Side-chain replacements in a nanobody against a YHS domain protein

The starting design is a 126-residue nanobody modelled against a YHS domain-containing protein from Flavobacteriia. Every structure and outcome here is a computational prediction, and none comes from an experiment.

Target sequence: MRKFIIIILAFVSFGINAQQTDYNLKKGYAAEGYDVTEYFNNKAVEGHKDFTHAYDGVKFKFANQANLDKFKANPTQFLPQYGGYCAYAVADKGKKVGVDPETFEIRDGKLYLFYNSWGNNTLENWTEEGPEKLKAQADAAWAKVQYEKS

Starting nanobody: QVQLQESGGGLVQAGGSLRLSCAASGGSFIPDAMAWFRQAPGKAREFAAGIEFYGDRTDYEDSVKGRFTISRDNAKNTMYLQMNSLKPEDTAVYYCAAVTGAGSGYPGSEDYYDYWGKGTQVTVSS

Predicted starting complex, target first:
């Protein structure tokens, strides 16, 4: 006497939403559509629609072909920390907050972006309160939220 | 995809009060700032009050300072405008506006905001 019992076990959807870092996207582009390579020349420069590239499912714009080629050669060199969310807000409250793409810092070869609007410049707060301490706080907080979609 | 819905408008006598609400919906929409703009008949739409969500900073047009209070309720995804001591010159269509990330220009400009409601009429009789 055989009974067919179809047991639908819980499906663990490994790889469906796994391990993709959340990015702060504006109109579908990281870094508010600014060229992430130009920050490493200490300049905030808008990307151009003709020079775009998707890396790991995230779209980036570049000011010219040379910058696009530079990014493609070493993408992880230029990625903004904390998905391009405000580094101070991540450090202070573990919150994903938008940024002013003109308010940035390169520190130890890494790109940090900051909220700066309504008379509140969080890069100033970051600098005054201690960037190395806050970086450690932001790294710890980001580990908890980095895969959550905003 | 994002929808903003105003409510709470109506007719009120001068000196009275109204409370406007703006509900945001559409996926996981979380604004970085929201504002109320108003458009009197025959006039351009202009900023009345705004709030940014990170530091709770607010701003008001001079003619409404001390009479209007903007606030929000994180639990309900709702922004409010408490309007006290209303005057006939406050008569307008009131629009809710929102932005994610940094807006274009300054927060008192329409171009700063990407999302707009359809408006609610406020009429203040003398």
């Amino acid at each position: 006497m055989r009974k067919f019992i179809i047991i639908i076990l819980a499906f663990v959807s490994f790889g469906i939403n796994a391990q993709q870092t959340d990015y702060n996207l504006k109109k579908g582009y990281a870094a508010e559509g600014y060229d992430v390579t130009e920050y490493f020349n200490n300049k905030a420069v808008e990307g151009h629609k003709d020079f775009t590239h998707a890396y790991d499912g995230v779209k980036f714009k570049f000011a010219n072909q040379a910058n696009l080629d530079k990014f493609k050669a070493n993408p992880t060199q230029f990625l903004p920390q904390y998905g391009g969310y405000c580094a101070y807000a991540v450090a202070d409250k573990g919150k994903k907050v938008g940024v002013d793409p003109e308010t940035f810092e390169i520190r130890d070869g890494k790109l940090y972006l900051f909220y700066n609007s309504w008379g509140n410049n969080t890069l100033e707060n970051w600098t005054e309160e201690g960037p190395e301490k806050l970086k450690a706080q932001a790294d710890a907080a980001w580990a908890k939220v980095q895969y959550e979609k905003s | 995809q994002v929808q903003l819905q105003e409510s709470g408008g109506g007719l009120v006598q001068a000196g009275g009060s109204l409370r406007l609400s703006c509900a945001a919906s559409g996926g996981s929409f979380i604004p970085d700032a929201m504002a109320w703009f108003r458009q009197a008949p025959g006039k351009a739409r202009e900023f009345a009050a705004g709030i940014e969500f990170y530091g709770d900073r607010t701003d008001y047009e001079d003619s409404v300072k001390g009479r209007f209070t903007i606030s929000r309720d994180n639990a309900k995804n709702t922004m409010y405008l408490q309007m006290n001591s209303l005057k006939p010159e406050d008569t307008a269509v009131y629009y809710c506006a929102a932005v994610t990330g940094a807006g274009s220009g300054y927060p008192g400009s329409e171009d700063y905001y990407d999302y707009w409601g359809k408006g609610t009429q406020v009429t203040v009789s003398s």

Numbering runs sequentially along each chain, not by an antibody scheme. The nanobody sits on a patch of loops and helices, with its Ala33, Glu52, Arg57, Asp59 and Pro107 gathered around target Trp118. In CDR1, Ser28 and Asp32 hydrogen-bond to the backbones of target Ser150 and Gly98, respectively. In CDR2, Glu52 hydrogen-bonds to target Tyr115, and Tyr54 rests against target Tyr88, Ala89 and Val97. In CDR3, Tyr112 hydrogen-bonds to target Ser117 and Trp118, while Asp114 and the backbone of Ala102 engage target Lys26. This design is the first baseline, and each round is built on and compared with the baseline of the moment.

Round 1 makes A102H and P107S in CDR3, and the predicted effect is negative. Ala102 had lain against target Asp100, and Pro107 against target Trp118. The variant cannot be placed reliably, so its contacts are unknown. Crowding by histidine and loss of the proline ring are both plausible costs.

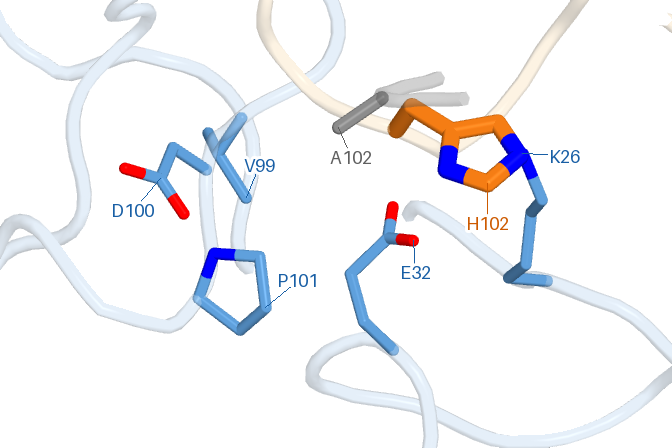
A102H laid onto the earlier pose near target Lys26, Val99 and Asp100, with the old side chain gray, the new one orange and target residues blue. Here and below, any dashes link polar atoms that lie close in one sampled model; only those that persist from model to model count as bonds in the text.

Round 2 makes R57I in CDR2, which is predicted to strengthen binding greatly and becomes the baseline. Isoleucine touches the same target residues as arginine, Trp118 and Asn120. Binder Glu52 now also leans on target Tyr115, while binder Asp59 leaves the tryptophan. A compact hydrocarbon probably suits the indole surface better than a long, charged chain.

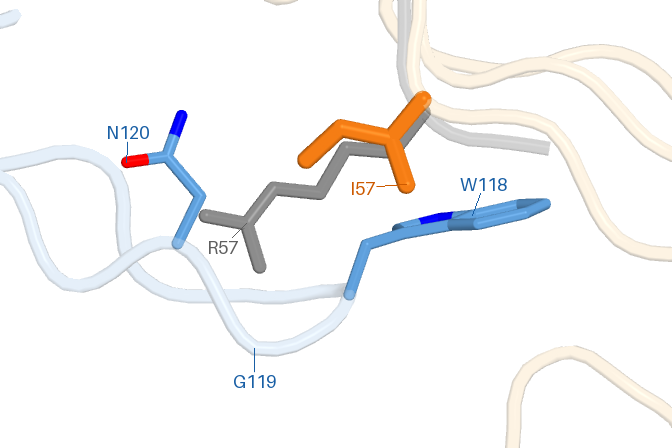
R57I beside target Trp118, Gly119 and Asn120.

Round 3 pairs A102M with Y113D in CDR3 and ranks far worse. In the baseline, the Ala102 backbone hydrogen-bonds to target Lys26 and Val99, while Tyr113 only grazes target Trp118. No dependable pose emerges. Methionine may be too long for this close approach, or the tyrosine may help shape the loop.

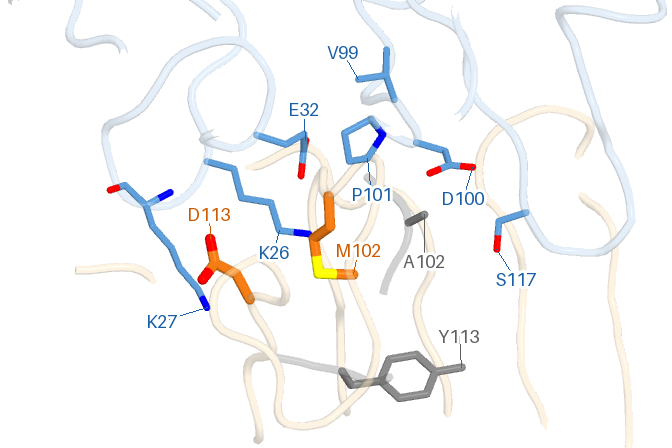
A102M and Y113D laid onto the earlier pose, with target Lys26, Val99, Asp100 and Ser117.

Round 4 makes G103N and S104K in CDR3, and the design is more likely to bind, by the model. Both are carried forward. Neither old residue had a lasting contact. Asn103 now hydrogen-bonds to target Lys26, and Lys104 brushes target Tyr34, Glu46 and Glu102. The amide gives the target lysine another acceptor, and the added positive charge may suit the glutamates, but the two contributions cannot be separated.

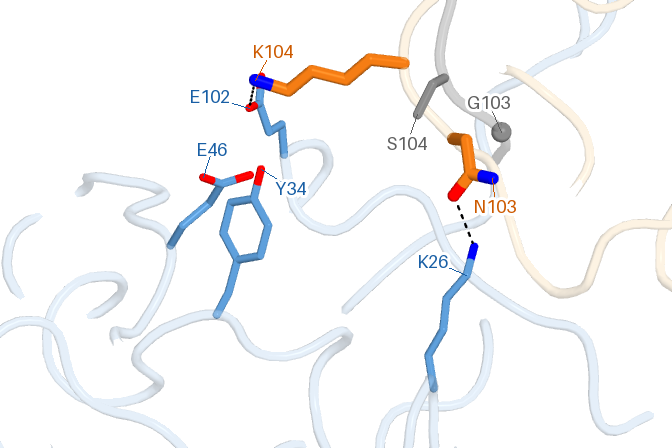
G103N and S104K with target Lys26, Tyr34, Glu46 and Glu102.

Round 5 combines A102L and Y113V, with a strongly negative predicted effect. Ala102 had shared a main-chain hydrogen bond with target Val99, and Tyr113 had scarcely reached target Trp118. The model finds no convincing placement. Position 113 stays uncharged here, so added charge cannot explain both setbacks at this pair of positions.

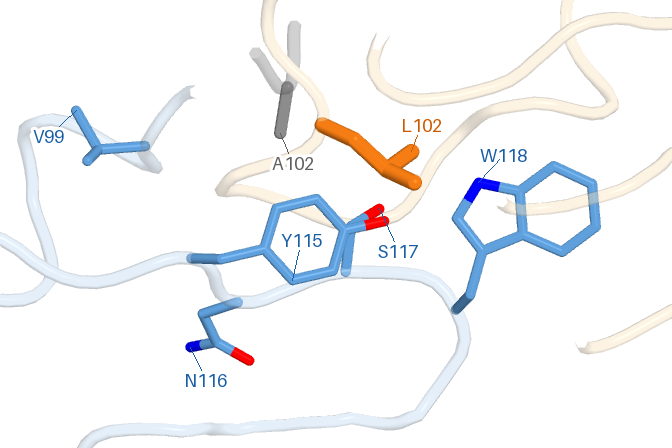
A102L laid onto the earlier pose near target Val99, Tyr115, Asn116 and Ser117.

Round 6 tries A102Y with D114I in CDR3, a pair predicted to weaken binding sharply. Tyr102 spreads over target Val99, Asp100 and Pro101, and its backbone bonds to target Lys26 instead of Val99. Ile114 gives up the aspartate's salt bridge to that lysine, and binder Thr100 and Asn103 lose their hydrogen bonds to it too. The extra packing seems a poor trade for this polar network.

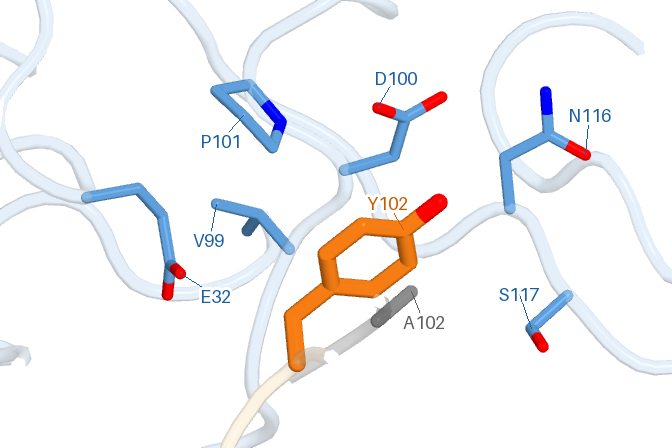
A102Y among target Val99, Asp100, Pro101 and Asn116.

Round 7 makes F53T in CDR2 and T100D in CDR3, and the result ranks far worse. Phe53 had no stable target contact, and Thr100 had reached target Lys26 through its backbone. With no trustworthy pose for the variant, the contacts offer no explanation, though either side chain might support the binder's own loops.

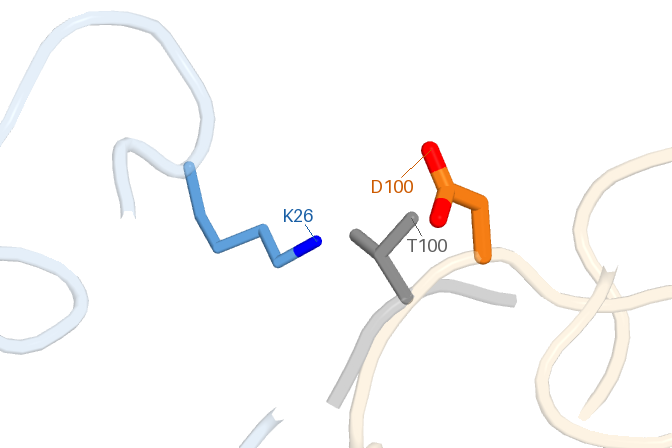
T100D beside target Lys26.

Round 8 brings G55F in CDR2 and A102S in CDR3, and the predicted effect is positive. Both enter the baseline. Where glycine made no lasting contact, Phe55 lies against target Tyr115, Asn120 and Thr122, and binder Tyr54 also gains target Lys95. The backbone hydrogen bond at binder position 102 moves from target Val99 to Lys26. The ring plausibly covers unused surface while serine remains small enough to fit, but neither replacement is tested alone.

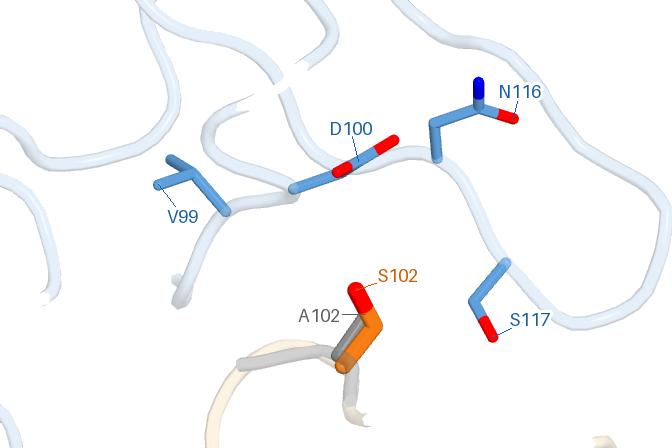
A102S with target Val99, Asp100, Asn116 and Ser117.

Round 9 makes Y106D in CDR3, leaving the design much less likely to bind, by the model. Neither residue holds a contact with the target. Binder Ser102 trades its bond to target Lys26 for one to the backbone of target Asp100, and binder Lys104 gains a salt bridge with target Glu102. These shifts do not explain so large a loss. The tyrosine may brace CDR3 from within.

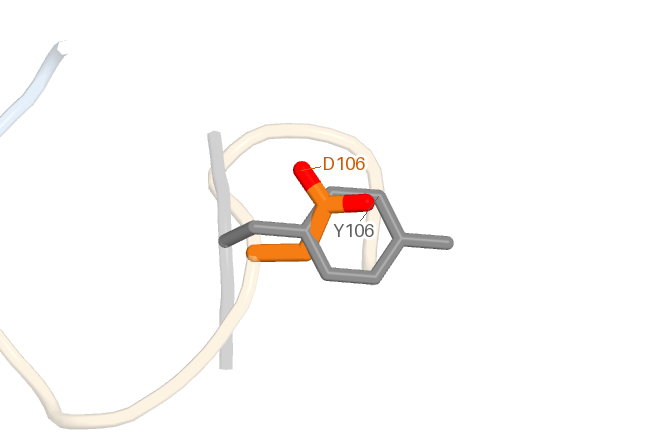
Y106D, with no target residue near enough to be drawn.

Round 10 joins D32M in CDR1 with G50Y in CDR2 and ranks far worse. Met32 touches target Gly98, Val99 and Tyr115 but lacks the aspartate's hydrogen bond to the Gly98 backbone. Tyr50 presses on target Trp118, which glycine hardly reached. Binder Tyr54 loses both its contact with target Lys95 and a hydrogen bond that it makes to target Asp92 in the baseline, and binder Thr100 releases target Lys26. The added bulk may displace these polar partners.

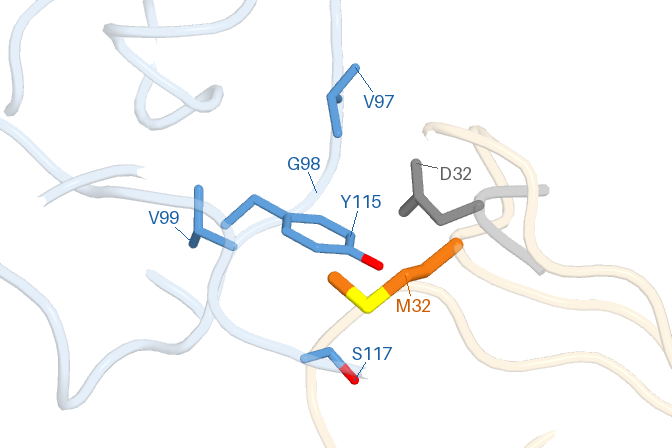
D32M near target Gly98, Val99 and Tyr115.

Round 11 makes D32N alone, and the predicted effect is strongly negative. Asparagine keeps the hydrogen bond to target Gly98. Elsewhere, binder Ser102 loses target Lys26 and binder Asp59 returns to target Trp118. Since the two side chains are so close in shape, the negative charge may be what matters, although the contacts do not show why.

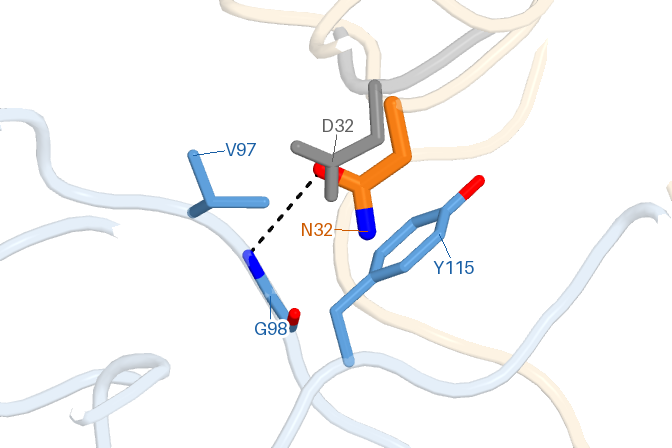
D32N with target Val97, Gly98 and Tyr115.

Round 12 makes E52D and F55N in CDR2, which together are predicted to weaken binding greatly. Glu52 had hydrogen-bonded to target Tyr115 and lain along it and target Trp118, while Phe55 covered target Tyr115, Asn120 and Thr122. The variant's placement is uncertain. Aspartate may be too short to reach the tyrosine, and asparagine offers much less nonpolar surface than a phenyl ring.

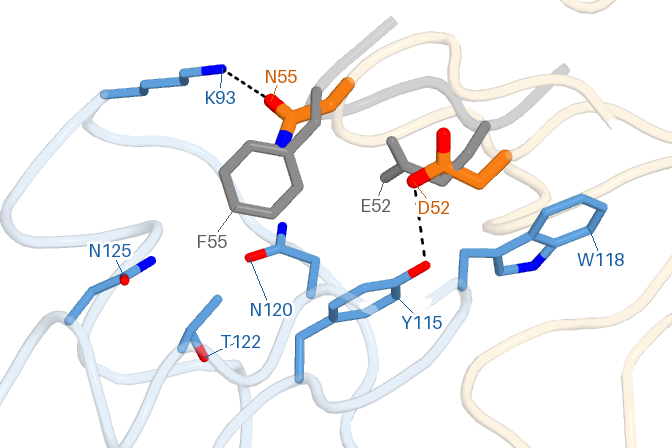
E52D and F55N with target Tyr115, Trp118, Asn120 and Thr122.

Round 13 tries P107N in CDR3, and it ranks far worse. Asparagine still meets target Trp118, and binder Ile57 and Asp59 pick up contacts nearby. However, binder Ser102 and Asn103 both let go of target Lys26, and Asn103 bonds to target Gly98 while binder Asp32 ceases to. Proline's rigid backbone probably helps hold the loop in position.

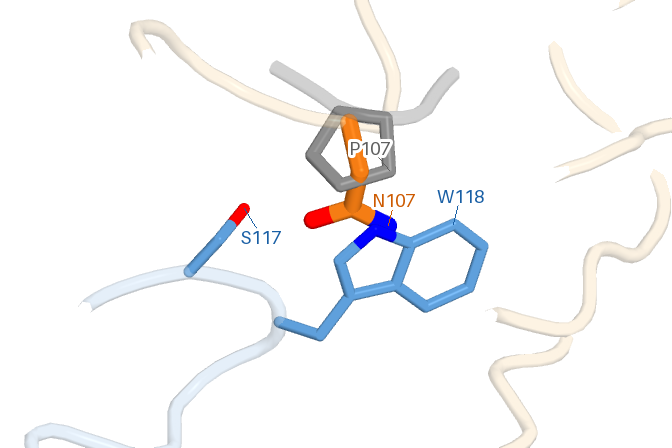
P107N beside target Ser117 and Trp118.

Round 14 makes Y54H in CDR2, and by the model the design is far less likely to bind. The baseline's Tyr54 nestles among target Ala89, Lys93, Lys95 and Val97 and hydrogen-bonds to target Asp92. Histidine retains only the valine. The pose shifts, binder Phe55 exchanges target Asn120 for Lys93, and binder Asp32 loses target Gly98. The smaller ring apparently cannot span this site.

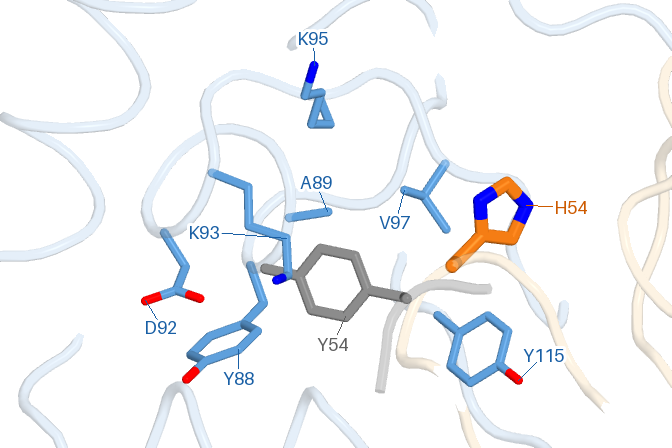
Y54H among target Ala89, Asp92, Lys93, Lys95 and Val97.

Round 15 makes Y54F, with a large negative predicted effect. Phenylalanine keeps target Ala89, Lys93 and Val97 and adds target Tyr115, but loses target Lys95 and the bond to Asp92. Binder Asp32 again releases target Gly98, and binder Glu52 no longer leans on target Tyr115. Only a hydroxyl has been removed, which suggests that its hydrogen bond helps seat this side of the interface.

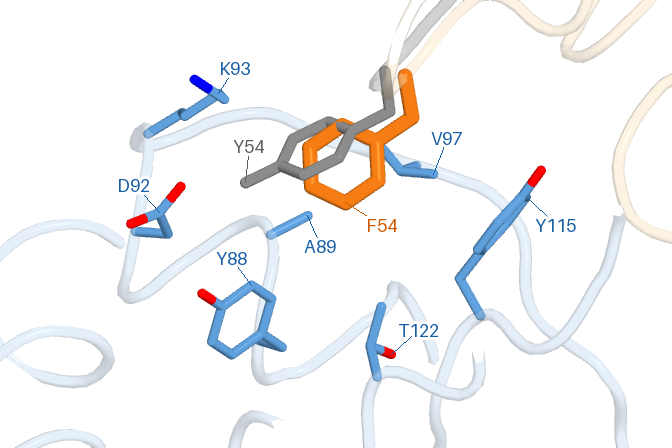
Y54F with target Ala89, Asp92, Lys93, Val97 and Tyr115.

Round 16 tries S102K in CDR3, which is predicted to weaken binding. Lysine gives up serine's backbone bond to target Lys26, but forms a salt bridge with target Asp100 and hydrogen bonds to the backbones of target Val99 and Asn116. Meanwhile, binder Glu52 and Tyr54 lose packing against target Tyr115 and Lys95, respectively. The new bonds may not repay those losses and the cost of confining a long, charged chain.

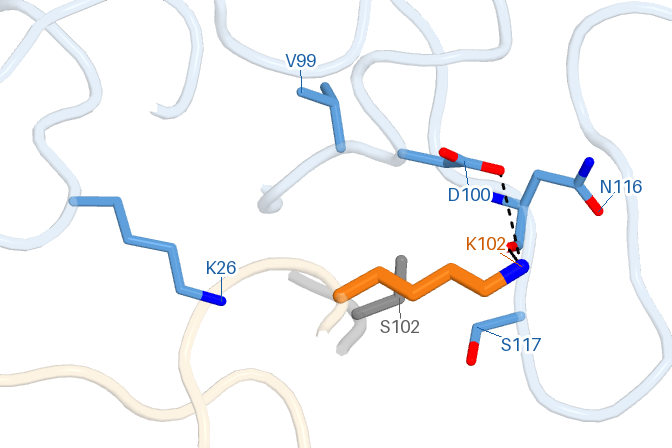
S102K near target Lys26, Val99, Asp100 and Asn116.

Round 17 combines Y54K and S102G and ranks far worse. Tyr54 had supplied ring packing and the bond to target Asp92, and Ser102 a backbone bond to target Lys26. The model settles on no reliable pose. The result fits the other losses of Tyr54, though glycine could also loosen CDR3.

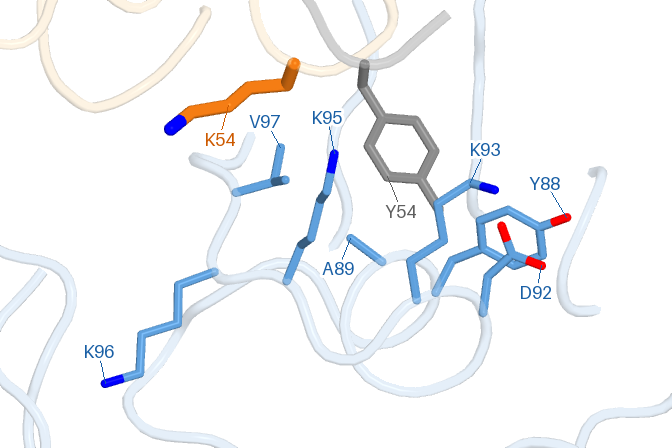
Y54K with target Ala89, Asp92, Lys93, Lys95 and Val97.

The best design overall is the baseline from round 8, carrying G55F, R57I, A102S, G103N and S104K. It ranks far better than the start, and its interface is predicted with confidence.

Final nanobody: QVQLQESGGGLVQAGGSLRLSCAASGGSFIPDAMAWFRQAPGKAREFAAGIEFYFDITDYEDSVKGRFTISRDNAKNTMYLQMNSLKPEDTAVYYCAAVTGSNKGYPGSEDYYDYWGKGTQVTVSS

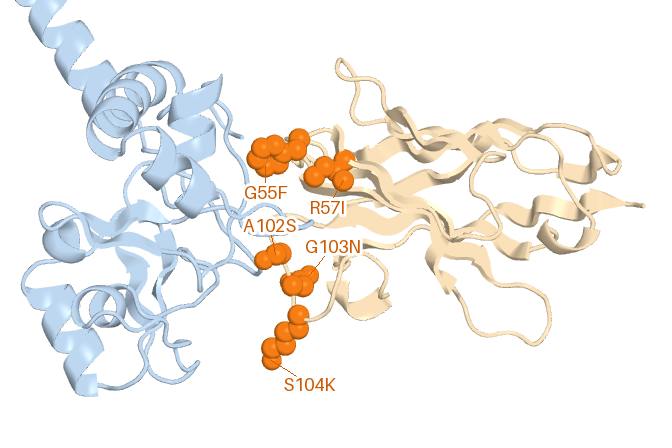
The whole final complex, with the target pale blue, the binder pale orange and side chains that differ from the start as orange spheres.

The predictions favor a binder that surrounds target Trp118 with compact nonpolar side chains, here Ala33, Ile57 and Pro107, with isoleucine at 57 the clearest single gain. Beside them, binder Glu52 and an aromatic ring at 55 cover target Tyr115, and binder Tyr112 bonds to target Ser117 and Trp118. Binder position 54 does best with tyrosine, whose hydroxyl can reach target Asp92, and position 32 with aspartate facing target Gly98. Around target Lys26, the favored arrangement is a cluster of acceptors from the binder's Asp114, Asn103 and backbone at 100 and 102.

The predictions also lean toward a small residue, alanine or serine, at binder position 102, although most of that evidence comes from paired replacements. They argue against exchanging binder Pro107 or Tyr106 for small polar residues, against assuming that near matches will do at 32 and 54, and against adding bulk at the expense of existing hydrogen bonds.